Single and paired edits at a nanobody interface with an ASCH domain-containing protein

The target was an ASCH domain-containing protein from Candidatus Yanofskybacteria, possibly one domain of a longer chain. Its sequence was: MKRLNFVDEALIPIILGKKRITIRKYREGSHDVTFAQILRAEFPCGLGLLIRVTNTPDKTPLKMLSQDTLERDGYANHEEALADLKNFYPYLTMESDVIAISFEPLGYSISFEDQPLIDARDVAFPAW
The binder was a 112-residue nanobody, numbered sequentially along the chain shown, and its starting sequence was: EVQLVESGGGLVQAGGSLRLSCVASGITFDDDALAWYRQPPGNERDWVATIDEDEIYYADSVKGRFTVSRDNAKNTLYLQMNSLEPEDTATYYCWDEESHIWGQGTLVTVSS

Predicted starting complex, target first:
């Protein structure tokens, strides 16, 4: 099953329906998800959540994302989105291609996965 | 178990060169985007360079002096550091973007 990593802070907004989009840097072969695909959303706290993709994600320059898309991911504007994304992609610009994945949680998915023996710092960079 | 292990750090005089390596075990880098970061003493971790297939990016402070490369057959990421300056003194970490795994770091000290 394909996995998406999220920050722990995203867990509650996703469960409550307040976060239904995640924006990632586009990379061919990465985040290649399709409509209706079921994914495992993973959180550093050890929880997992099943989600279903609700759009047909397509690459788009960051500057071309709609205001609705930005607001659904919790950003007020493109500048705020860029600043947050640069925590994961320091070289990102407004012209960089991103992919917006729209999703819904499946309301029964709770799982734990044993973590490798790694320093807690080693899981520090999931995306919003 | 999954590990990234950096090596090649040490003490070098200003103007010198070092080559850092990062070897993965428990995973294969494949076509993952890979990065080098550094943490100067008493400072936050700073991005240095990223390699993603044919896309290579450098922080302005190292552009022209550092070269990132990879050898997938050896499951190894490299950082060639030339024209080293005292400001390059830091612990250098490798990072795998897809797995979100960090290495343990290797210390580079540049003396004047």
């Amino acid at each position: 099953m394909k996995r998406l990593n999220f920050v722990d802070e995203a867990l509650i907004p996703i469960i409550l329906g307040k976060k239904r989009i995640t924006i990632r840097k586009y990379r061919e072969g990465s985040h290649d998800v399709t409509f209706a695909q079921i994914l495992r959303a993973e959180f550093p706290c050890g929880l997992g959540l099943l989600i279903r993709v609700t759009n047909t994600p397509d690459k788009t320059p960051l500057k071309m994302l709609s205001q609705d898309t930005l607001e659904r991911d919790g950003y007020a504007n493109h500048e705020e989105a860029l600043a947050d994304l640069k925590n994961f992609y320091p070289y990102l610009t407004m012209e960089s291609d991103v992919i917006a994945i729209s999703f819904e949680p499946l309301g029964y998915s709770i799982s734990f996965e044993d973590q490798p023996l790694i320093d807690a710092r080693d899981v520090a960079f999931p995306a919003w | 178990e999954v590990q990234l292990v950096e090596s090649g750090g040490g003490l070098v005089q200003a103007g010198g060169s070092l080559r850092l390596s990062c070897v993965a075990s428990g995973i294969t880098f494949d076509d993952d985007a890979l990065a080098w970061y550094r943490q100067p003493p008493g400072n936050e971790r700073d991005w240095v360079a990223t390699i993603d297939e044919d896309e290579i990016y450098y922080a302005d402070s190292v552009k022209g002096r550092f070269t990132v490369s990879r050898d997938n057959a050896k499951n190894t990421l490299y950082l060639q550091m030339n024209s080293l300056e005292p400001e390059d003194t830091a612990t250098y970490y490798c990072w795998d973007e897809e797995s979100h795994i960090w290495g343990q770091g290797t210390l580079v000290t540049v003396s004047s």

The site on the target combined two kinds of surface. One was basic and polar, with R24 and K25 on a strand and R27, E28, G29, S30 and H31 in the loop that followed. The other was largely aromatic, running from N87 and F88 at a helix end through Y89, P90 and Y91. N5, F6, V7 and P44 lay close by. In the starting model, the binder's D31 (CDR1) made a backbone hydrogen bond to R27, and D52 (CDR2) formed salt bridges with K25 and R27. W47 (framework), T50 and Y57 (both CDR2) lay against Y91, with W47 also covering P90. From CDR3, E97 touched Y89, E98 hydrogen-bonded to S30, and H100 met F125. W102 (framework) rested on D122.

All structures and binding outcomes described here were computed, not measured. Each variant was compared with the parent, meaning the best design up to that point.

1. The first variant carried D31F in CDR1 and Y57L in CDR2. In the parent, D31 held R27 through its backbone, while the ring of Y57 lay against Y91 of the target. Computed binding went down, and the parent was kept. Neither new residue could be placed reliably, so the contacts did not explain the result. Leucine is greasy but not aromatic, and losing a ring beside Y91 may have contributed.

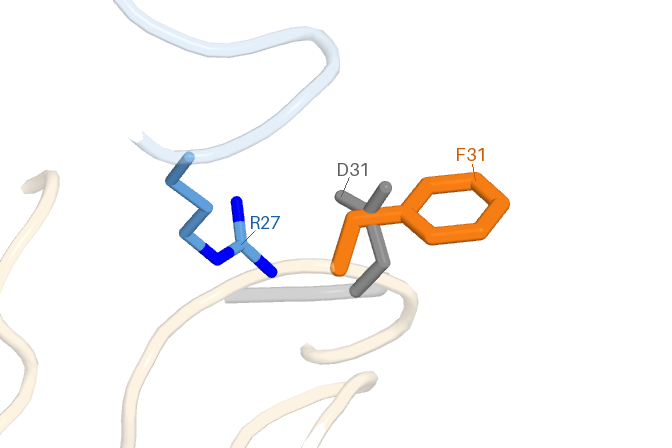
Close-up of D31F, with the variant laid onto the earlier design's pose: the old side chain is gray, the new one orange and the target's R27 blue. Only one of the repeated predictions is pictured each time, with dashes for its possible hydrogen bonds; the description keeps to bonds found in a majority of the models.

2. Next came Y57M in CDR2 with H100N in CDR3. Y57 again started against Y91, and H100 against F125. The modelled interface deteriorated, and the parent stayed in place. The positions of M57 and N100 were too uncertain to interpret. Both edits removed a ring from beside an aromatic target residue, a plausible but unproven cause, and their effects could not be separated.

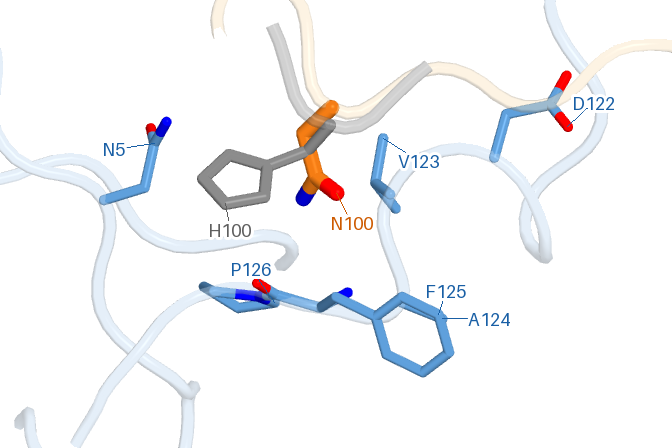
Close-up of H100N, with the variant laid onto the earlier design's pose, near N5, D122, V123, A124, F125 and P126 of the target.

3. D31F returned, this time with S99T in CDR3. D31 contributed its backbone hydrogen bond to R27; S99 had no steady contact with the target. Computed binding went up, and this variant became the parent. F31 kept the backbone bond and added packing against G29 and S30, while H100 now lay on F88. T99 still made no steady contact. The larger hydrophobic surface at position 31 probably helped, although S99T was not tested separately.

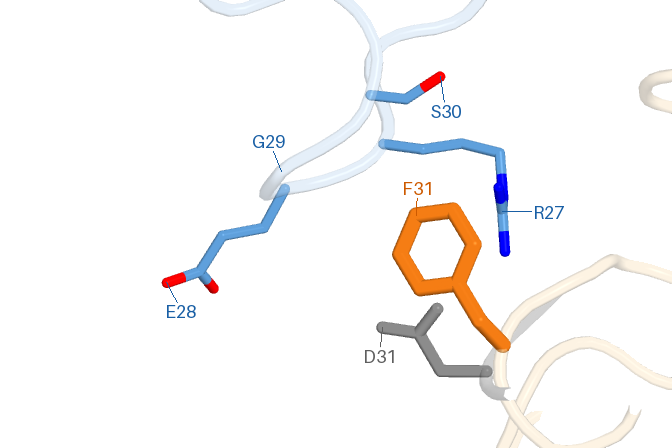
Close-up of D31F beside R27, E28, G29 and S30 of the target.

4. The following variant combined F31L and Y57N. F31 bonded to R27 through its backbone and covered G29 and S30, and Y57 packed on Y91. Computed binding went down sharply, so the parent was retained. No reliable placement was obtained for either new residue. Each edit gave up an aromatic ring, and the pair may have lost too much packing, but the shares of L31 and N57 remained unknown.

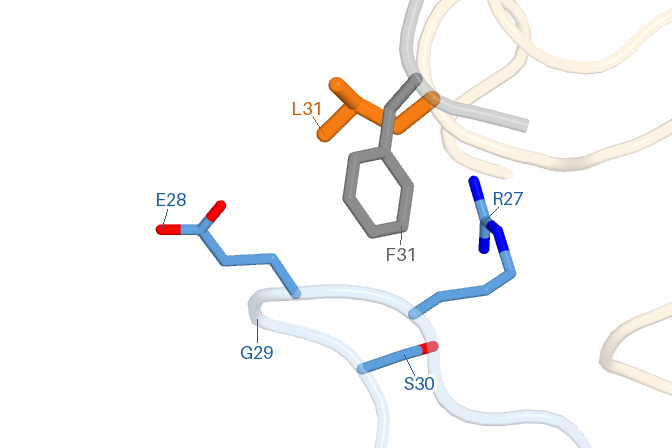
Close-up of F31L beside R27, E28, G29 and S30 of the target.

5. F29I in CDR1 was paired with I56L in CDR2. Neither parent residue had a steady contact with the target. The modelled interface deteriorated, and both edits were dropped. With no contacts lost and no dependable placement of the new side chains, the model offered no direct explanation. An indirect effect on the shape of the loops was possible, but it was not shown.

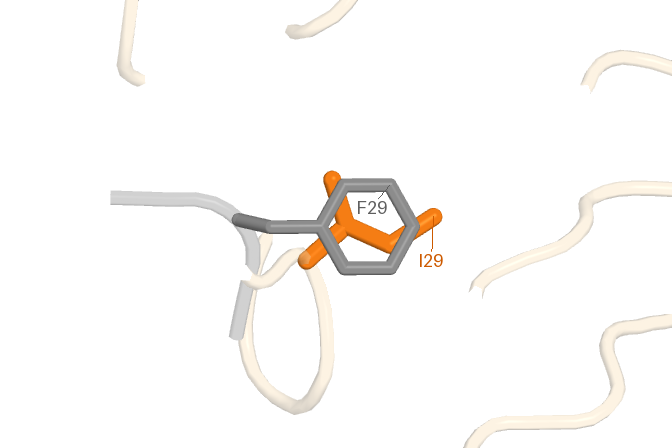
Close-up of F29I, with no target residue near enough to be drawn.

6. T50K was made alone, in CDR2. T50 was a small, uncharged residue packed against Y91. The modelled interface deteriorated greatly, and the parent was unchanged. K50 had no trustworthy placement. The edit introduced a long, positively charged side chain into a region that already contained the target's K25, so charge repulsion was a reasonable inference.

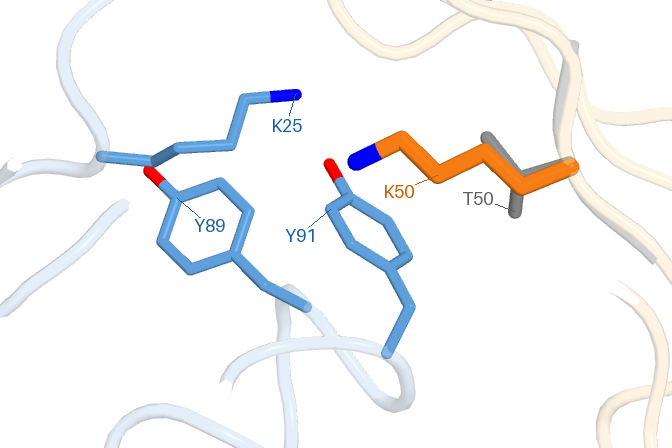
Close-up of T50K, with the variant laid onto the earlier design's pose, near K25, Y89 and Y91 of the target.

7. Two CDR3 residues changed together: E98D and H100F. E98 made only marginal contact with N5 and S30, and H100 packed on F88. Computed binding rose by a large margin, and this variant became the parent. D98 formed a salt bridge with R27 and a backbone hydrogen bond to N5. F100 reached N5, F6, V7 and F88, and T99 now touched N5. An acid paired with R27 and a hydrophobic ring among F6, V7 and F88 both suited their surroundings, but the gain belonged to the pair.

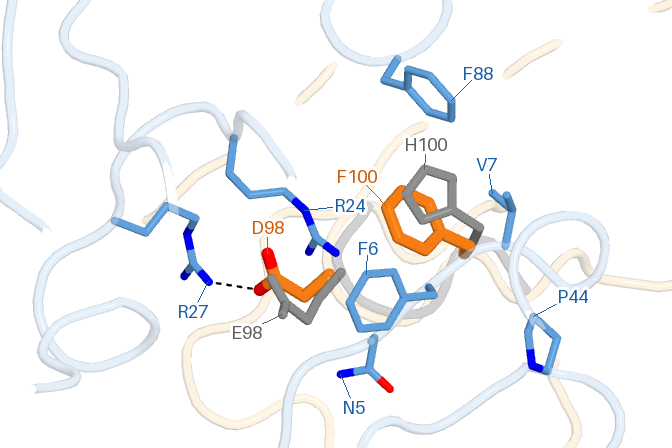
Close-up of H100F and E98D, with the old binder laid onto the new pose, near N5, F6, V7, R24, R27, P44 and F88 of the target.

8. The next variant held T99V and F100I, again in CDR3. T99 rested on N5, and F100 spanned N5, F6, V7 and F88. Computed binding fell heavily, and the parent was kept. The binder shifted on the target. I100 packed on N5 and P44 and formed a backbone-to-backbone hydrogen bond with A124, while V99 only grazed A124. D32 gained a salt bridge with R27, Y37 a hydrogen bond to the backbone of F88, and W95 a contact with Y89. Against these, W47 lost Y91, D52 lost its salt bridge with R27, and E97 lost its hydrogen bond to Y91. Isoleucine probably could not replace the broad aromatic surface of F100, though T99V may also have mattered.

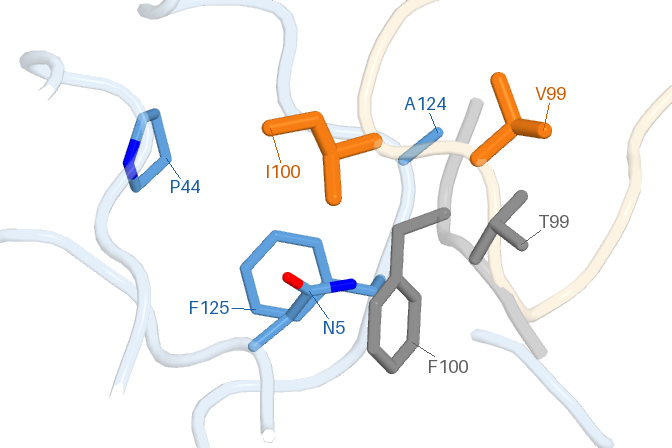
Close-up of F100I and T99V, with the old binder laid onto the new pose, near N5, P44, A124 and F125 of the target.

9. D52A was a single edit in CDR2. The side chain of D52 formed salt bridges with K25 and R27, and alanine could form neither. Computed binding went up, and the variant was adopted as the parent. A52 made only slight contact with R27, but E55 now bridged to K25 and E97 to R27. Other acids on the binder thus took over both basic partners. That may be why the loss was tolerated, though it did not fully explain the gain.

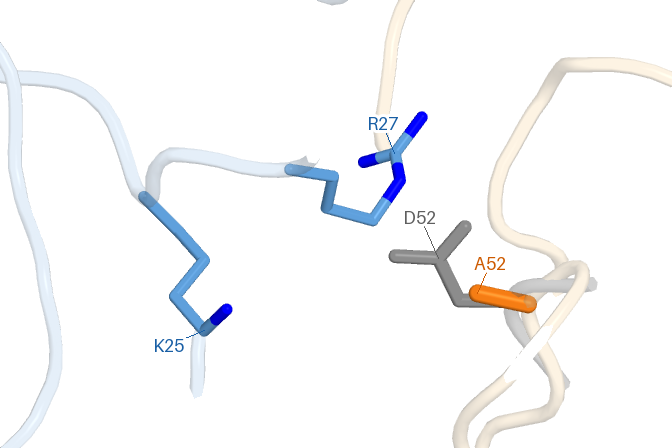
Close-up of D52A beside K25 and R27 of the target.

10. E97V and T99D followed, both in CDR3. E97 formed a salt bridge with R27, packed on Y89 and hydrogen-bonded to Y91; T99 packed on N5. The modelled interface deteriorated severely, and the parent held. V97 kept only the packing on Y89, whereas D99 still packed on N5 and added a hydrogen bond to it. Valine has neither charge nor a polar group to replace those of E97, the likeliest reason for the drop, although T99D was not isolated.

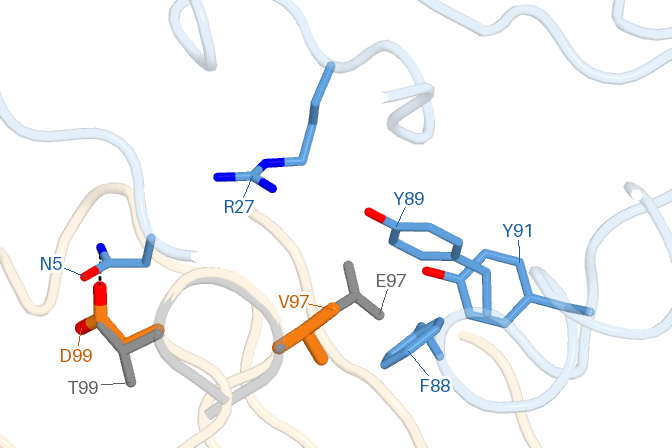
Close-up of E97V and T99D near N5, R27, F88, Y89 and Y91 of the target.

11. A33L enlarged a small CDR1 residue that lightly touched R27. Computed binding dropped by a wide margin, and alanine was kept. L33 actually packed on R27 and Y89, and Y37 gained a hydrogen bond to the backbone of N87. Meanwhile, E97 exchanged its hydrogen bond to Y91 for one to Y89. Added contact therefore did not bring a predicted benefit; the extra bulk may have disturbed the arrangement around E97.

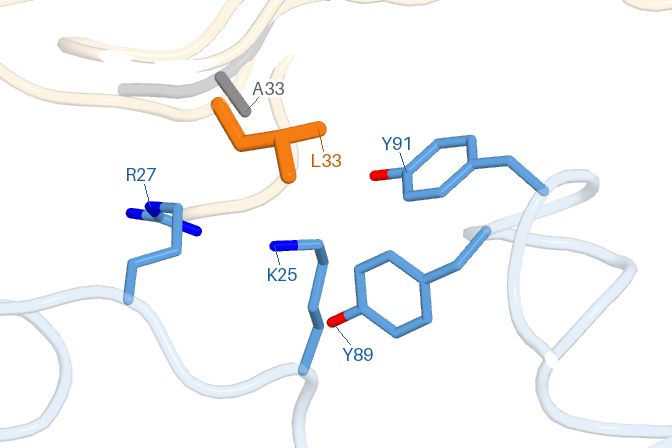
Close-up of A33L near K25, R27, Y89 and Y91 of the target.

12. F31H in CDR1 was joined by D98G in CDR3. F31 bonded to R27 through its backbone and packed on G29 and S30; D98 combined a backbone hydrogen bond to N5 with a salt bridge to R27. The modelled interface deteriorated, and neither edit was carried forward. H31 packed on G29 and moved its backbone bond to S30, while G98 barely met N5. E55 gained a salt bridge with R27. Glycine's missing charge was a likely factor, but the contribution of H31 was unresolved.

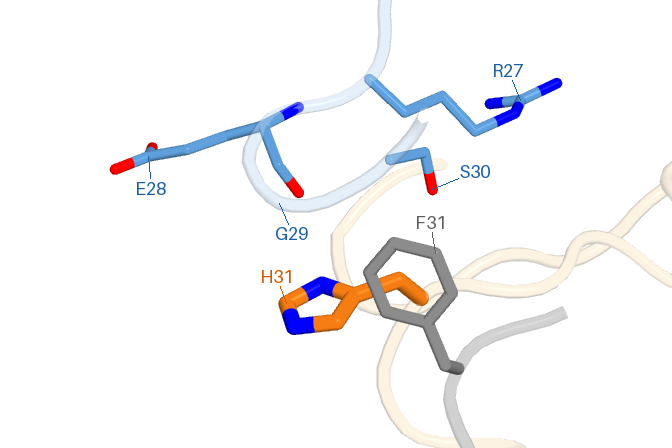
Close-up of F31H beside R27, E28, G29 and S30 of the target.

13. E97M tested position 97 alone. E97 supplied a salt bridge to R27, packing on Y89 and a hydrogen bond to Y91. Computed binding went down steeply, and the parent remained. M97 still packed on Y89 but had lost both polar interactions. Since methionine is also a long side chain, the loss of charge and hydrogen bonding was a better explanation than a loss of size.

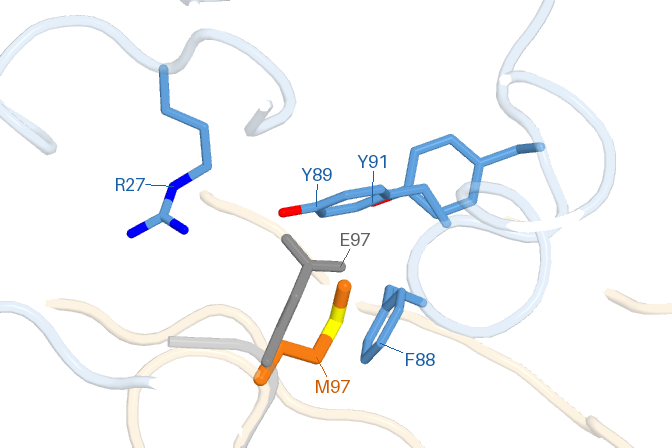
Close-up of E97M near R27, F88, Y89 and Y91 of the target.

14. E55Q in CDR2 and W95G in CDR3 were introduced together. E55 formed a salt bridge with K25, and W95 packed on F88. The result was a large deterioration of the modelled interface, and the parent was kept. Neither Q55 nor G95 made a steady contact, and D98 lost its backbone hydrogen bond to N5. The variant had given up both a charge opposite K25 and an aromatic surface opposite F88; which cost more could not be determined.

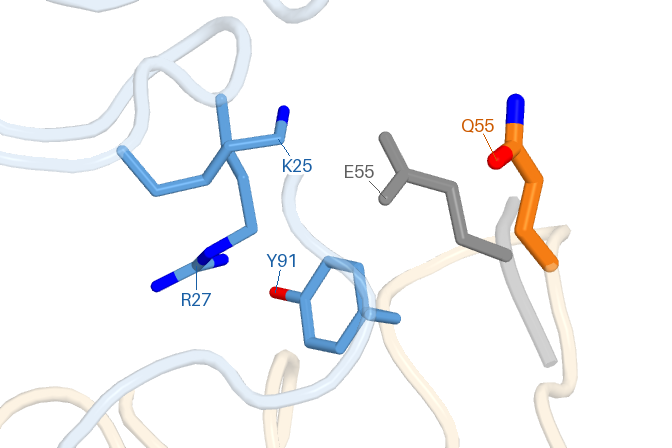
Close-up of E55Q near K25, R27 and Y91 of the target.

15. E97D kept the negative charge at position 97 on a shorter side chain. The parent's E97 engaged R27, Y89 and Y91. Computed binding again went far down, and glutamate was retained. D97 preserved the salt bridge with R27 and the packing on Y89, but not the hydrogen bond to Y91. D98 also lost its salt bridge with R27, while gaining a side-chain hydrogen bond to N5. The shorter acid probably could not serve R27 and Y91 together.

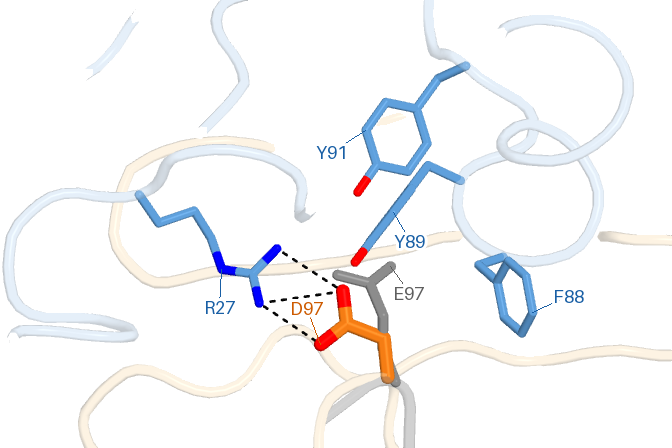
Close-up of E97D near R27, F88, Y89 and Y91 of the target.

16. D32S in CDR1 was combined with F100T in CDR3. D32 only skimmed R27, whereas F100 packed on N5, F6, V7 and F88. The modelled interface deteriorated, and the parent stood. The pose shifted; T100 reached only F88, and S32 had no steady contact. A52 now packed on R27, but D98 lost its salt bridge there and exchanged its backbone bond to N5 for a side-chain one. Threonine's small, non-aromatic side chain probably left the hydrophobic patch poorly covered, with any effect of D32S unknown.

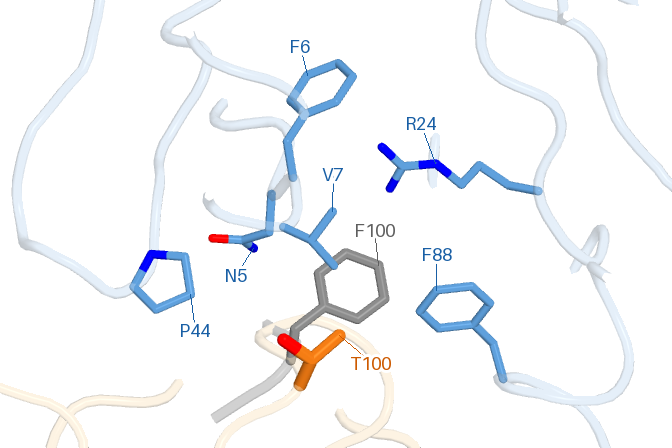
Close-up of F100T near N5, F6, V7, R24, P44 and F88 of the target.

17. D98G was then made alone. D98 held N5 through its backbone and R27 through a salt bridge. Computed binding went down, and aspartate was kept. G98 retained the backbone bond but had no side chain with which to pair with R27. E55 formed a salt bridge with R27, and D32 a hydrogen bond to S30, yet these gains did not compensate. The loss of the local charge was the simplest explanation.

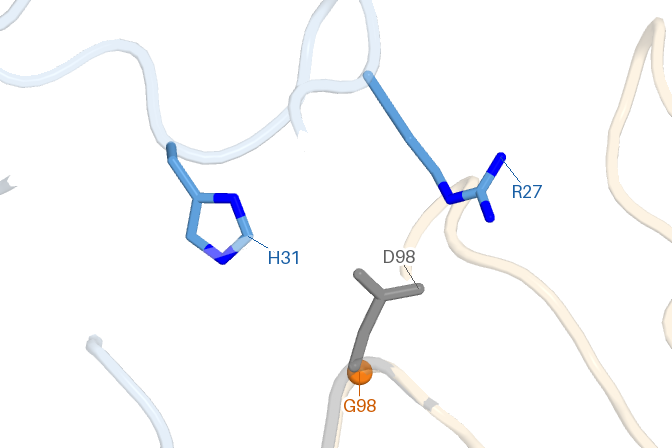
Close-up of D98G near R27 and H31 of the target.

The best design overall was the parent established by D52A. It differed from the start by D31F, D52A, E98D, S99T and H100F, and its computed binding was far better. Its sequence was: EVQLVESGGGLVQAGGSLRLSCVASGITFDFDALAWYRQPPGNERDWVATIAEDEIYYADSVKGRFTVSRDNAKNTLYLQMNSLEPEDTATYYCWDEDTFIWGQGTLVTVSS

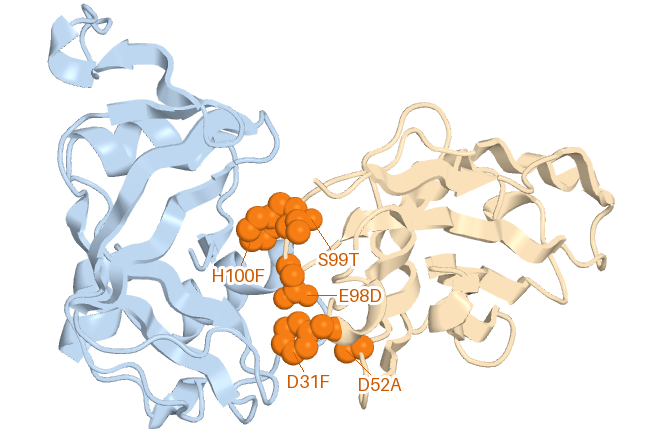
The whole final complex, with the target in pale blue, the binder in pale orange and the side chains that differ from the start as orange spheres.

What this target wants from a binder, as far as the predictions go, is acids opposite its basic loop and aromatic rings over its hydrophobic patches. The clearest evidence concerned position 97: glutamate was favored, and methionine and even aspartate, each tested alone, cost much of the predicted binding. At position 98, aspartate was favored over glycine, in keeping with its salt bridge to R27. More acid was not always better, however, since D52A improved the prediction while E55 and E97 met K25 and R27.

Phenylalanine was the best residue tried at position 100, where it covered N5, F6, V7 and F88, and at position 31, beside G29 and S30. Replacements at both sites were tested only in pairs, so these preferences are less certain. The same caution applies to keeping Y57 against Y91, W95 against F88, E55 opposite K25 and T99 beside N5. W47, which packed on P90 and Y91, was never varied.

The predictions also favored small, uncharged residues at positions 50 and 33: lysine at 50 and leucine at 33 were each strongly unfavorable alone. F29 and I56 are best left unchanged together, although their contacts did not show why. The main things to avoid are losing the acid at 97 or 98, placing a positive charge near K25, and adding bulk at position 33 merely to gain contact.